The target is an RraA family protein.

Target sequence: MRSLDAASINDALRKRGSVDESIKPIKQGDFVCGPAFTAKCCPGDMLTALKALDDISEGEVLVIDGGGITKFSLFGDLMAMQAKLKKVAGVVVDGAIRDVKSIRGEGLPVFCRGIVTKAGTATRLGEINVPIVCGGIIVNPETG

Starting binder sequence: QPKPKFSLEMFDSFLFFYDEMMEQVEEAEEDGEMSPEDIKELKKILRRWFKRYVEAFEKELKK

Predicted complex (target, then binder):
């Protein structure tokens, strides 16, 4: 089992044609690099992602473990605006997002497994800055 | 083409998002499915996001 930060996730995608080809950038050619700040969401719920984005620091990469569930979005344009205001380096979602056209216009590198308009709930807090699985690889938090 | 960082549409979108989240909190409270700690955390997050929007908007006006 491999342990990687966000920059390593980007390299793994390049080397293997994607360790998990279902996690793709929303804009061709986007690249993400920085210390990982992780969010392990409860199924279909984005409260953990909201908290992680609120706690994350400039230059870090938000990595959201949505368990690969694509029936509900865990990230959208308002979260992307917050990420941009906080100068987050990029966002990786093992799950679905919405508002892709708006997010592309903001210039934030975002990777996701799927796109769906129905938002998840925001009522159950999981864990932040714990080891997670994203795209079939372990991502360890590097914030200290 | 770069989008304006702050617009009335984005501010209105945040208020709508806030209302949606608070509606979910009210439903979860009634059903007993959201802990007081999680409610408190969500409210803190939303207040900080609102403040961040206001501060960024004020900085943009000063340019």
């Amino acid at each position: 089992m491999r342990s990687l930060d966000a920059a390593s996730i980007n390299d793994a995608l390049r080397k293997r044609g994607s360790v998990d080809e279902s996690i793709k950038p929303i804009k061709q050619g986007d690249f993400v690099c920085g210390p990982a700040f992780t969010a392990k969401c409860c199924p279909g719920d984005m409260l953990t992602a909201l908290k992680a984005l609120d706690d994350i620091s400039e230059g870090e990469v938000l990595v959201i473990d949505g368990g690969g569930i694509t029936k509900f979005s865990l990230f959208g344009d308002l979260m992307a605006m917050q990420a941009k205001l906080k100068k987050v380096a990029g966002v990786v979602v093992d799950g679905a997002i919405r508002d892709v056209k708006s997010i592309r216009g903001e210039g934030l590198p975002v990777f996701c497994r799927g796109i769906v308009t129905k938002a998840g709930t925001a009522t159950r807090l999981g864990e932040i800055n714990v080891p997670i699985v994203c795209g079939g690889i372990i991502v360890n938090p590097e914030t200290g | 083409q770069p989008k304006p960082k702050f617009s009335l549409e984005m501010f209105d979108s945040f208020l709508f998002f806030y209302d949606e989240m608070m509606e979910q909190v009210e439903e979860a409270e009634e059903d007993g499915e959201m802990s007081p700690e999680d409610i408190k955390e969500l409210k803190k997050i939303l207040r900080r996001w609102f403040k961040r929007y206001v501060e960024a908007f004020e900085k943009e006006l000063k340019k």

All structures and outcomes described here were computed from models of the interface, not measured.

In the first step, Phe17Pro was predicted to make the binder far less sticky toward the target. Phe17, in the binder's first helix, had rested against target Leu78, and without it the model could not place the binder reliably. Proline probably both removed a hydrophobic contact and disrupted the helix, since it lacks a backbone hydrogen-bond donor.

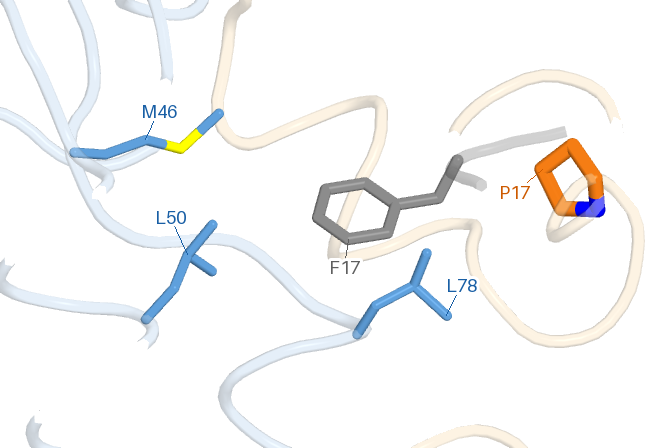
Phe17Pro near target Met46, Leu50 and Leu78, with the old side chain gray, the new one orange and target residues blue. Throughout, dashed lines are the polar contacts of just the one model drawn; only those that persist from model to model count as bonds in the text.

Under Phe14Leu and Gln24Met, both in the first helix, predicted binding was essentially unaffected. Leucine kept the contact with target Leu78. Methionine lay along target Thr121, Ala122 and Thr123 but gave up glutamine's hydrogen bond to the Ala122 backbone, and binder Trp49 lost its bond to target Asp54. Added packing may have offset the lost bonds. The parent sequence stayed unchanged.

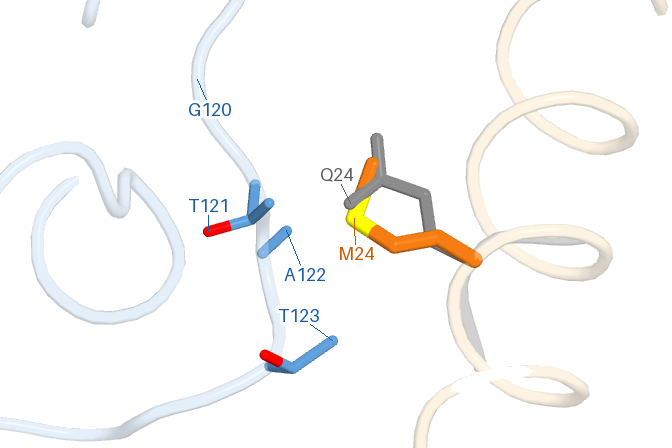
Gln24Met beside target Thr121, Ala122 and Thr123.

When Phe17Pro and Arg52Tyr were introduced together, modelled binding declined sharply and no dependable pose emerged. Arg52, in the second helix, had hydrogen-bonded to target Gln82 and touched Leu85 and Lys86. Because the proline alone had been so damaging, this step revealed little about tyrosine.

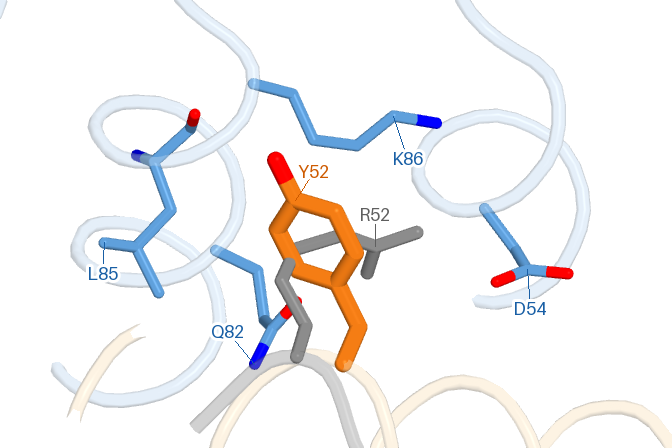
Arg52Tyr with target Asp54, Gln82, Leu85 and Lys86.

As a result of Met34Asn and Tyr53Leu, predicted affinity was lost. In the loop between the binder's helices, asparagine did not hold methionine's contact with target Thr123. In the second helix, leucine met target Gln82 where tyrosine had met Met81. The binder shifted, gaining some packing elsewhere but losing the salt bridge from its Glu41 to target Lys51. Either smaller side chain could have loosened the original fit.

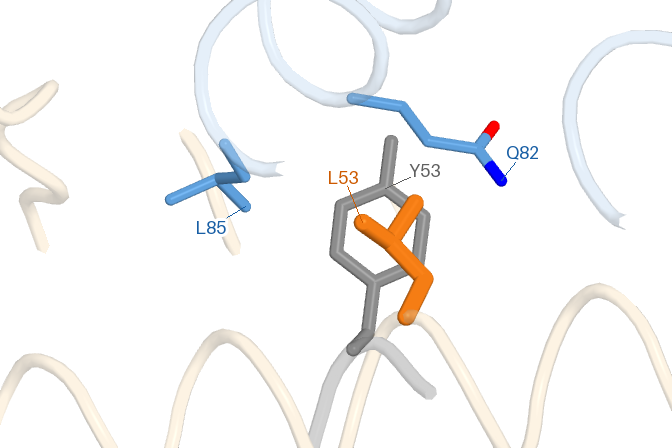
Tyr53Leu near target Gln82 and Leu85, with the old binder laid onto the new pose.

Carrying Ile45Glu and Arg52Leu, the design was probably a much weaker binder than the parent sequence. Its placement became uncertain. Ile45, in the second helix, had lain against target Lys51 and Asp54, so glutamate may have been repelled by the aspartate. Leucine, meanwhile, could not reproduce arginine's hydrogen bond to target Gln82.

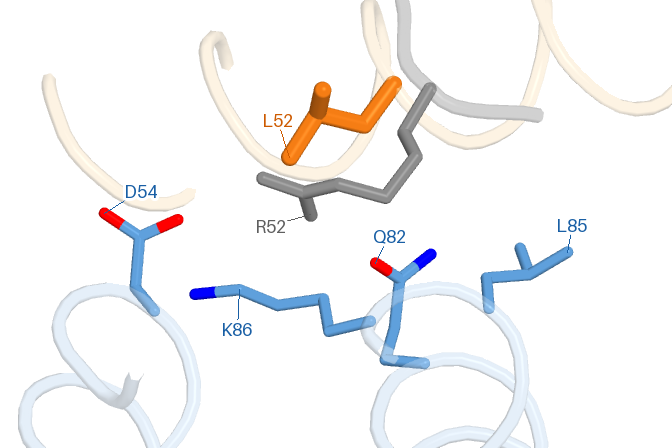
Arg52Leu with target Asp54, Gln82, Leu85 and Lys86.

The Ala28Leu and Arg48Leu variant was expected to bind far less tightly than the parent sequence, and it found no convincing position. Ala28, in the first helix, had sat against target Thr123, where leucine may have been too bulky. Arg48, in the second, had formed a salt bridge with target Asp54, which a hydrocarbon side chain cannot do.

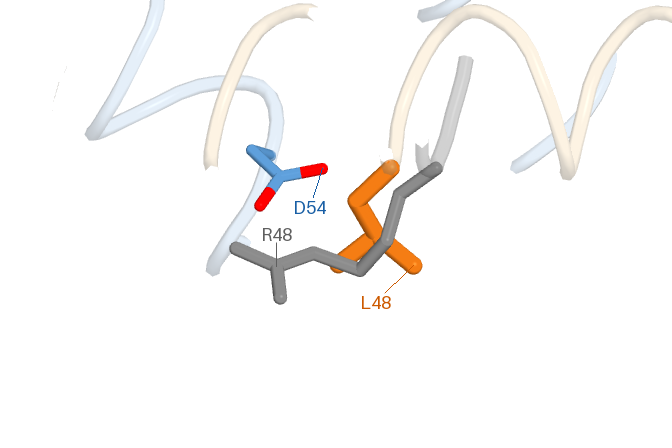
Arg48Leu beside target Asp54.

Met21Gln with Arg48Leu rendered the binder much less sticky in the prediction, again without a reliable pose. Met21, in the first helix, had touched target Met46, and glutamine brought a polar amide to that hydrophobic spot. The recurrence of Arg48Leu cast suspicion on the lost pairing with target Asp54, although the edit was never tested alone.

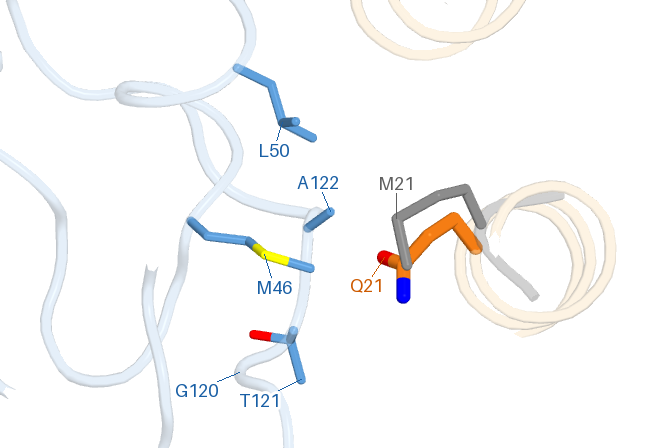
Met21Gln near target Met46, Leu50 and Ala122.

Under Phe6Met, computed binding was about the same. This residue, in the binder's N-terminal loop, exchanged its contact with target Leu85 for one with Met81. Binder Trp49 lost its hydrogen bonds to the target without evident cost. The position seemed to tolerate either hydrophobic side chain, and the parent sequence kept phenylalanine.

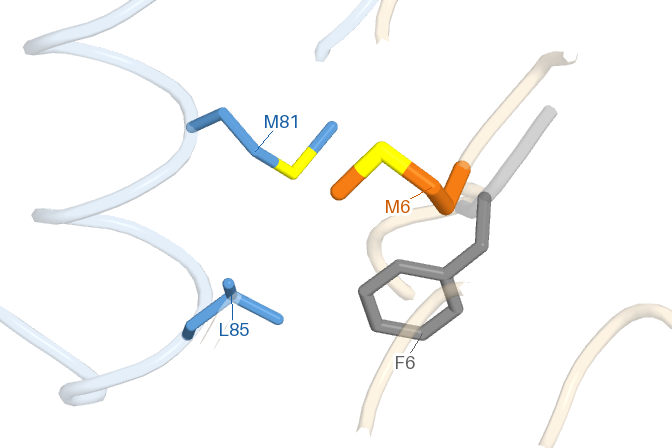
Phe6Met with target Met81 and Leu85.

When Phe17Tyr and Arg48Phe entered the parent sequence, predicted binding fell steeply and the model settled on no clear arrangement. Tyrosine added a hydroxyl to the ring that had contacted target Leu78, while phenylalanine removed the salt bridge to target Asp54. Either change could have left a polar group without a partner.

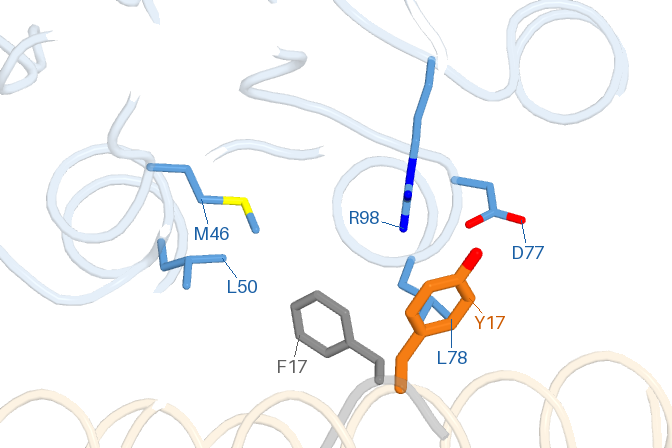
Phe17Tyr near target Met46, Leu50, Asp77 and Leu78.

With Met34Leu and Trp49Phe, predicted affinity was gained. The loop leucine reached target Leu47 and Leu125 as well as Thr123. In the second helix, phenylalanine lost tryptophan's hydrogen bond to target Asp54 and its contact with Met79, but stayed against target Leu50, Leu53 and Gln82. Binder Phe17 and Met21 also gained contacts, suggesting a closer overall fit, though neither edit could be credited separately. Both were carried forward.

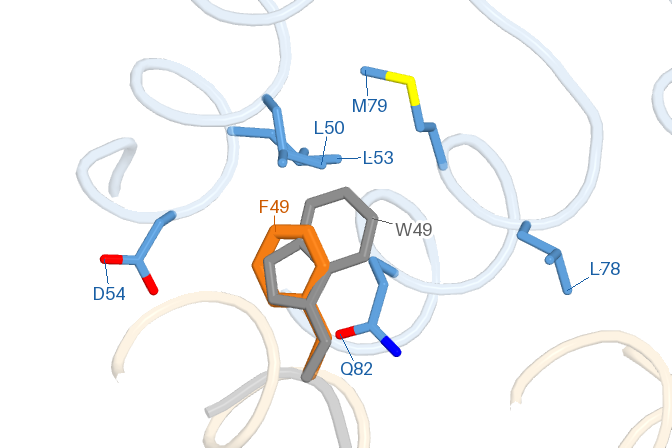
Trp49Phe among target Leu50, Leu53, Asp54, Met79 and Gln82.

Carrying Phe14Trp and Asp38Ala, the design was likely a weaker binder than the new parent sequence. Tryptophan pressed on target Leu78, which Phe14 by then only grazed. In the second helix, alanine touched target Thr123 where aspartate had touched Leu125. Binder Met21 lost target Leu50 and Ala122, so the pair may have unsettled the first helix.

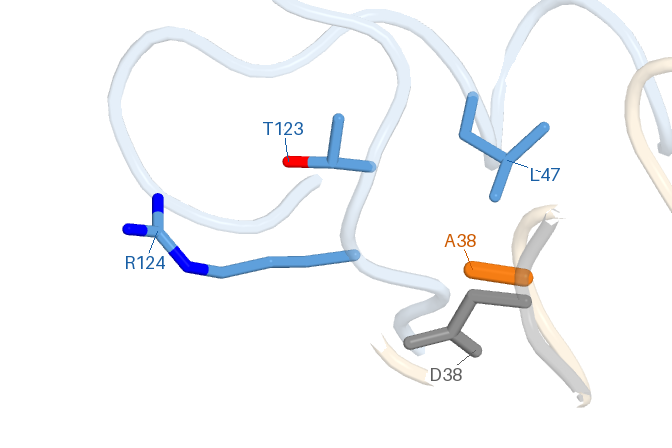
Asp38Ala near target Leu47, Thr123 and Arg124, with the old binder laid onto the new pose.

The Met21Phe and Ile45Asn variant was expected to bind much less tightly, and it could not be positioned with confidence. Met21 had fitted among target Met46, Leu50 and Ala122, a space perhaps too tight for a rigid ring. Asparagine also took away isoleucine's nonpolar surface beside target Lys51 and Asp54.

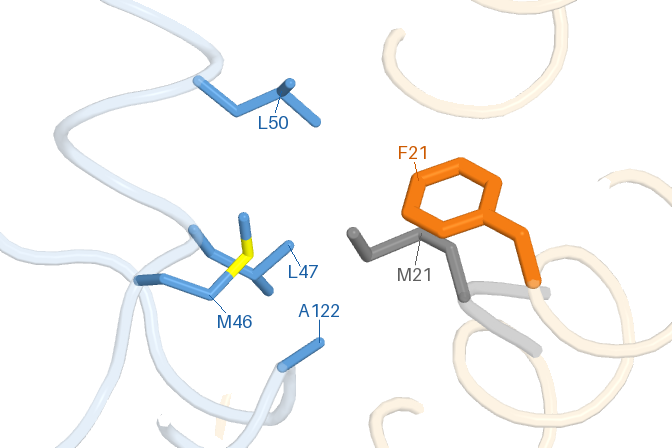
Met21Phe among target Met46, Leu47, Leu50 and Ala122.

Met21Val, by itself, made the modelled binder stickier toward the target. Valine only brushed target Leu47, Leu50 and Ala122, and binder Phe49 lost its contact with Leu50, so the contacts did not explain the gain. A compact nonpolar residue may simply have been easier to accommodate. The edit joined the parent sequence.

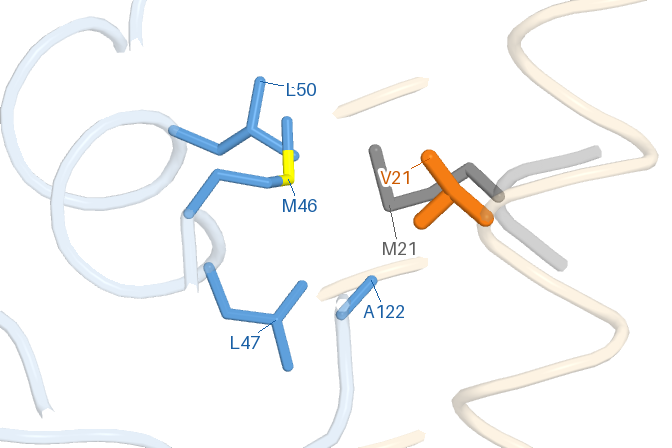
Met21Val among target Met46, Leu47, Leu50 and Ala122.

Under Ile45Leu and Arg52His, predicted binding was worse. Leucine kept target Lys51 and Asp54 and added Leu50. Histidine preserved the hydrogen bond to target Gln82 and avoided placing a positive charge near Lys86, but it no longer touched Leu85 or Lys86. Its shorter reach was a plausible cause, though the pairing left this unproven.

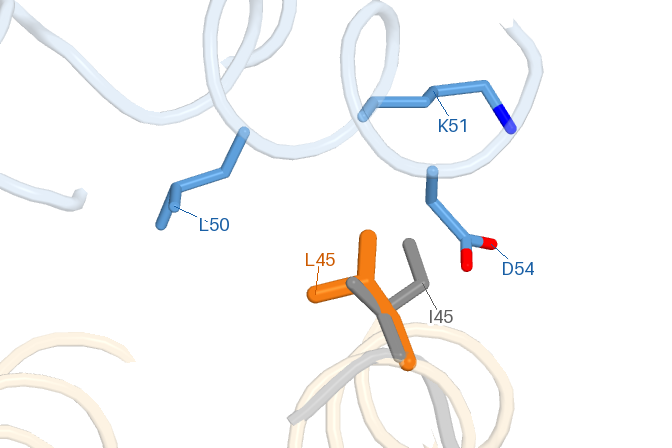
Ile45Leu with target Leu50, Lys51 and Asp54.

When Val25Ser and Arg48Asn were introduced, computed binding improved. In the first helix, residue 25 traded a contact with target Leu47 for hydrogen bonds to the backbone of target Ala122, through both its hydroxyl and its own backbone. Asn48 hydrogen-bonded to target Asp54, and binder Arg52 took over the salt bridge. Unlike leucine or phenylalanine at 48, asparagine still offered the aspartate a polar partner, which may be why it was tolerated. Both edits were kept.

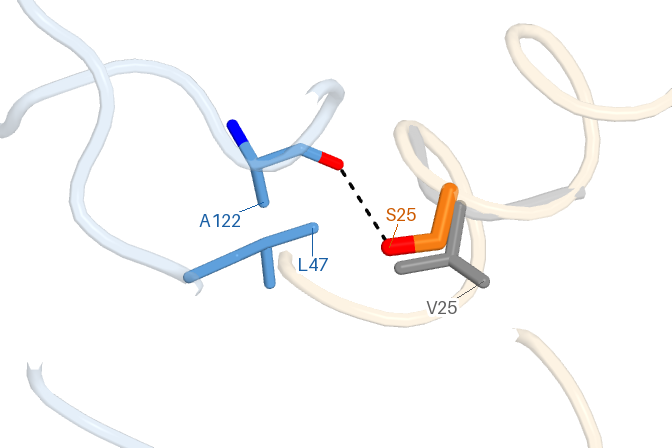
Val25Ser near target Leu47 and Ala122.

As a result of Met10Phe, the binder gained predicted affinity. Methionine, in the first helix, had touched only target Met81, whereas the ring covered both Leu78 and Met81. Binder Arg52 also settled against target Gln82. Broader coverage of this hydrophobic patch was the likely reason, and the edit was carried forward.

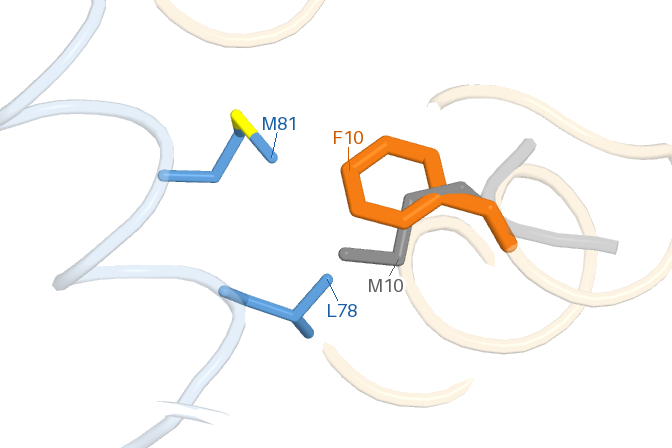
Met10Phe with target Leu78 and Met81.

Carrying Glu33Ile and Glu41Val, the design was probably a weaker binder than the parent sequence. In the connecting loop, isoleucine leaned on target Arg124, which glutamate had scarcely reached. In the second helix, valine lost both the packing and the salt bridge that Glu41 had made with target Lys51. The new contact apparently did not make up for that loss.

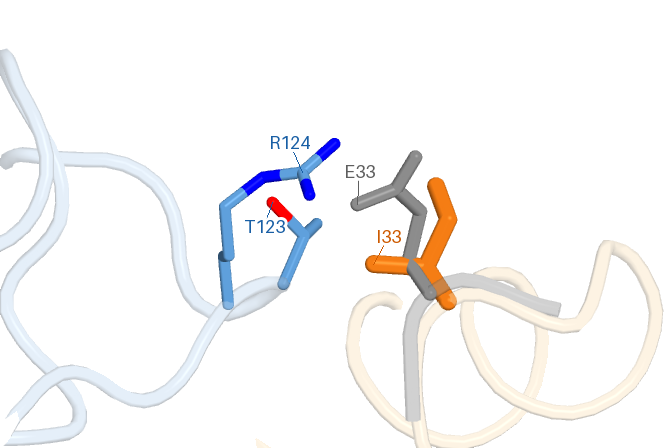
Glu33Ile beside target Thr123 and Arg124.

The Phe10Gln and Arg52Asp variant was expected to bind less tightly. Glutamine kept target Met81 but let go of Leu78. Aspartate still hydrogen-bonded to target Gln82, but it lost the salt bridge to Asp54, whose charge it now shared. Binder Phe49 also lost its backbone bond to target Gln82. Both edits could have contributed.

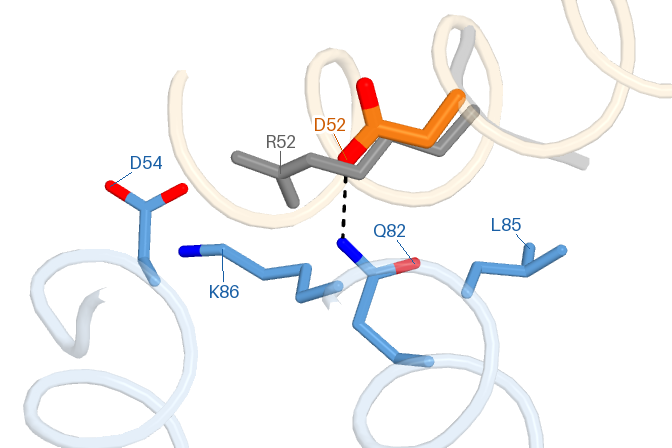
Arg52Asp with target Asp54, Gln82, Leu85 and Lys86.

Leu34Phe left the binder far less sticky in the model. Leucine had nestled among target Leu47, Thr123, Arg124 and Leu125, whereas phenylalanine made no lasting contact. Binder Asp38 moved in on that patch, while binder Phe17 and Val21 both lost target Leu50. The ring was probably too large for the site, disturbing packing well beyond the loop.

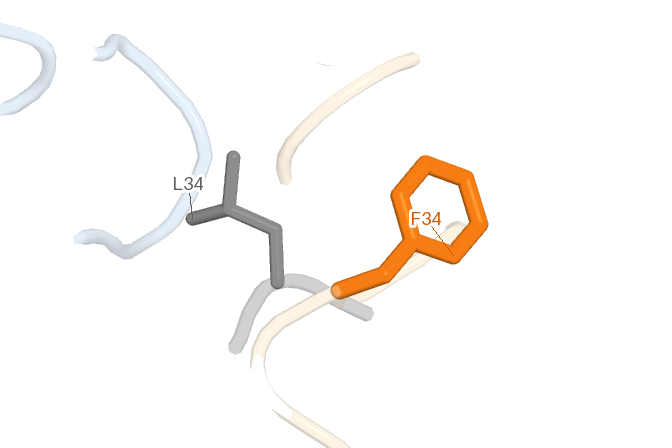
Leu34Phe, with the old binder laid onto the new pose.

The best design was therefore the parent sequence holding Met10Phe, Met21Val, Val25Ser, Met34Leu, Arg48Asn and Trp49Phe. It was predicted to bind far better than the starting binder, with a confidently modelled interface.

Final binder sequence: QPKPKFSLEFFDSFLFFYDEVMEQSEEAEEDGELSPEDIKELKKILRNFFKRYVEAFEKELKK

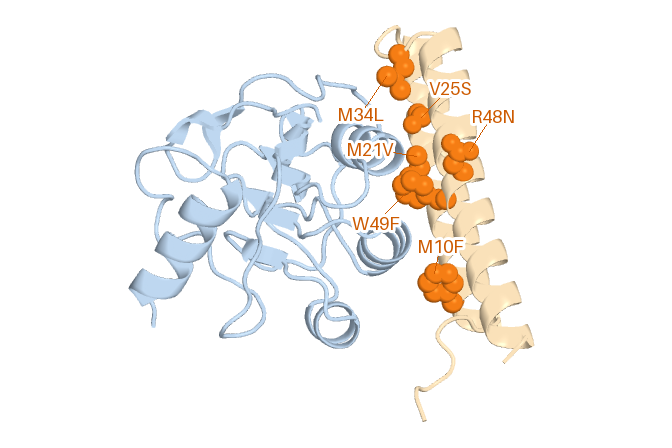
The final complex, with the target pale blue, the binder pale orange and side chains that differ from the start as orange spheres.

Overall, the predictions favored a hydrophobic core of well-fitted side chains. Binder Phe10 covered target Leu78 and Met81, Phe17 lay against target Met46, Leu50 and Leu78, and Phe49 met target Leu50, Leu53 and Gln82. Size mattered: valine was preferred to methionine at binder position 21, and leucine to phenylalanine at 34, beside target Leu47 and the Thr123 to Leu125 loop. Binder positions 6 and 14 appeared more forgiving of hydrophobic swaps.

Around that core, the predictions favored polar partners. Binder Gln24 and Ser25 bonded to the backbone of target Ala122, Glu41 paired with target Lys51, and Asn48 and Arg52 engaged target Asp54, with Arg52 also reaching Gln82. Every variant that replaced Ile45 or Arg52 fared worse, though always alongside another edit.

The clearest things to avoid were proline at binder position 17 and phenylalanine at 34, each strongly disfavored on its own. On the weaker evidence of paired edits, the predictions also argued against nonpolar residues at binder positions 41 and 48, polar ones at 10, 21, 34 and 45, and added bulk at 21 and 28.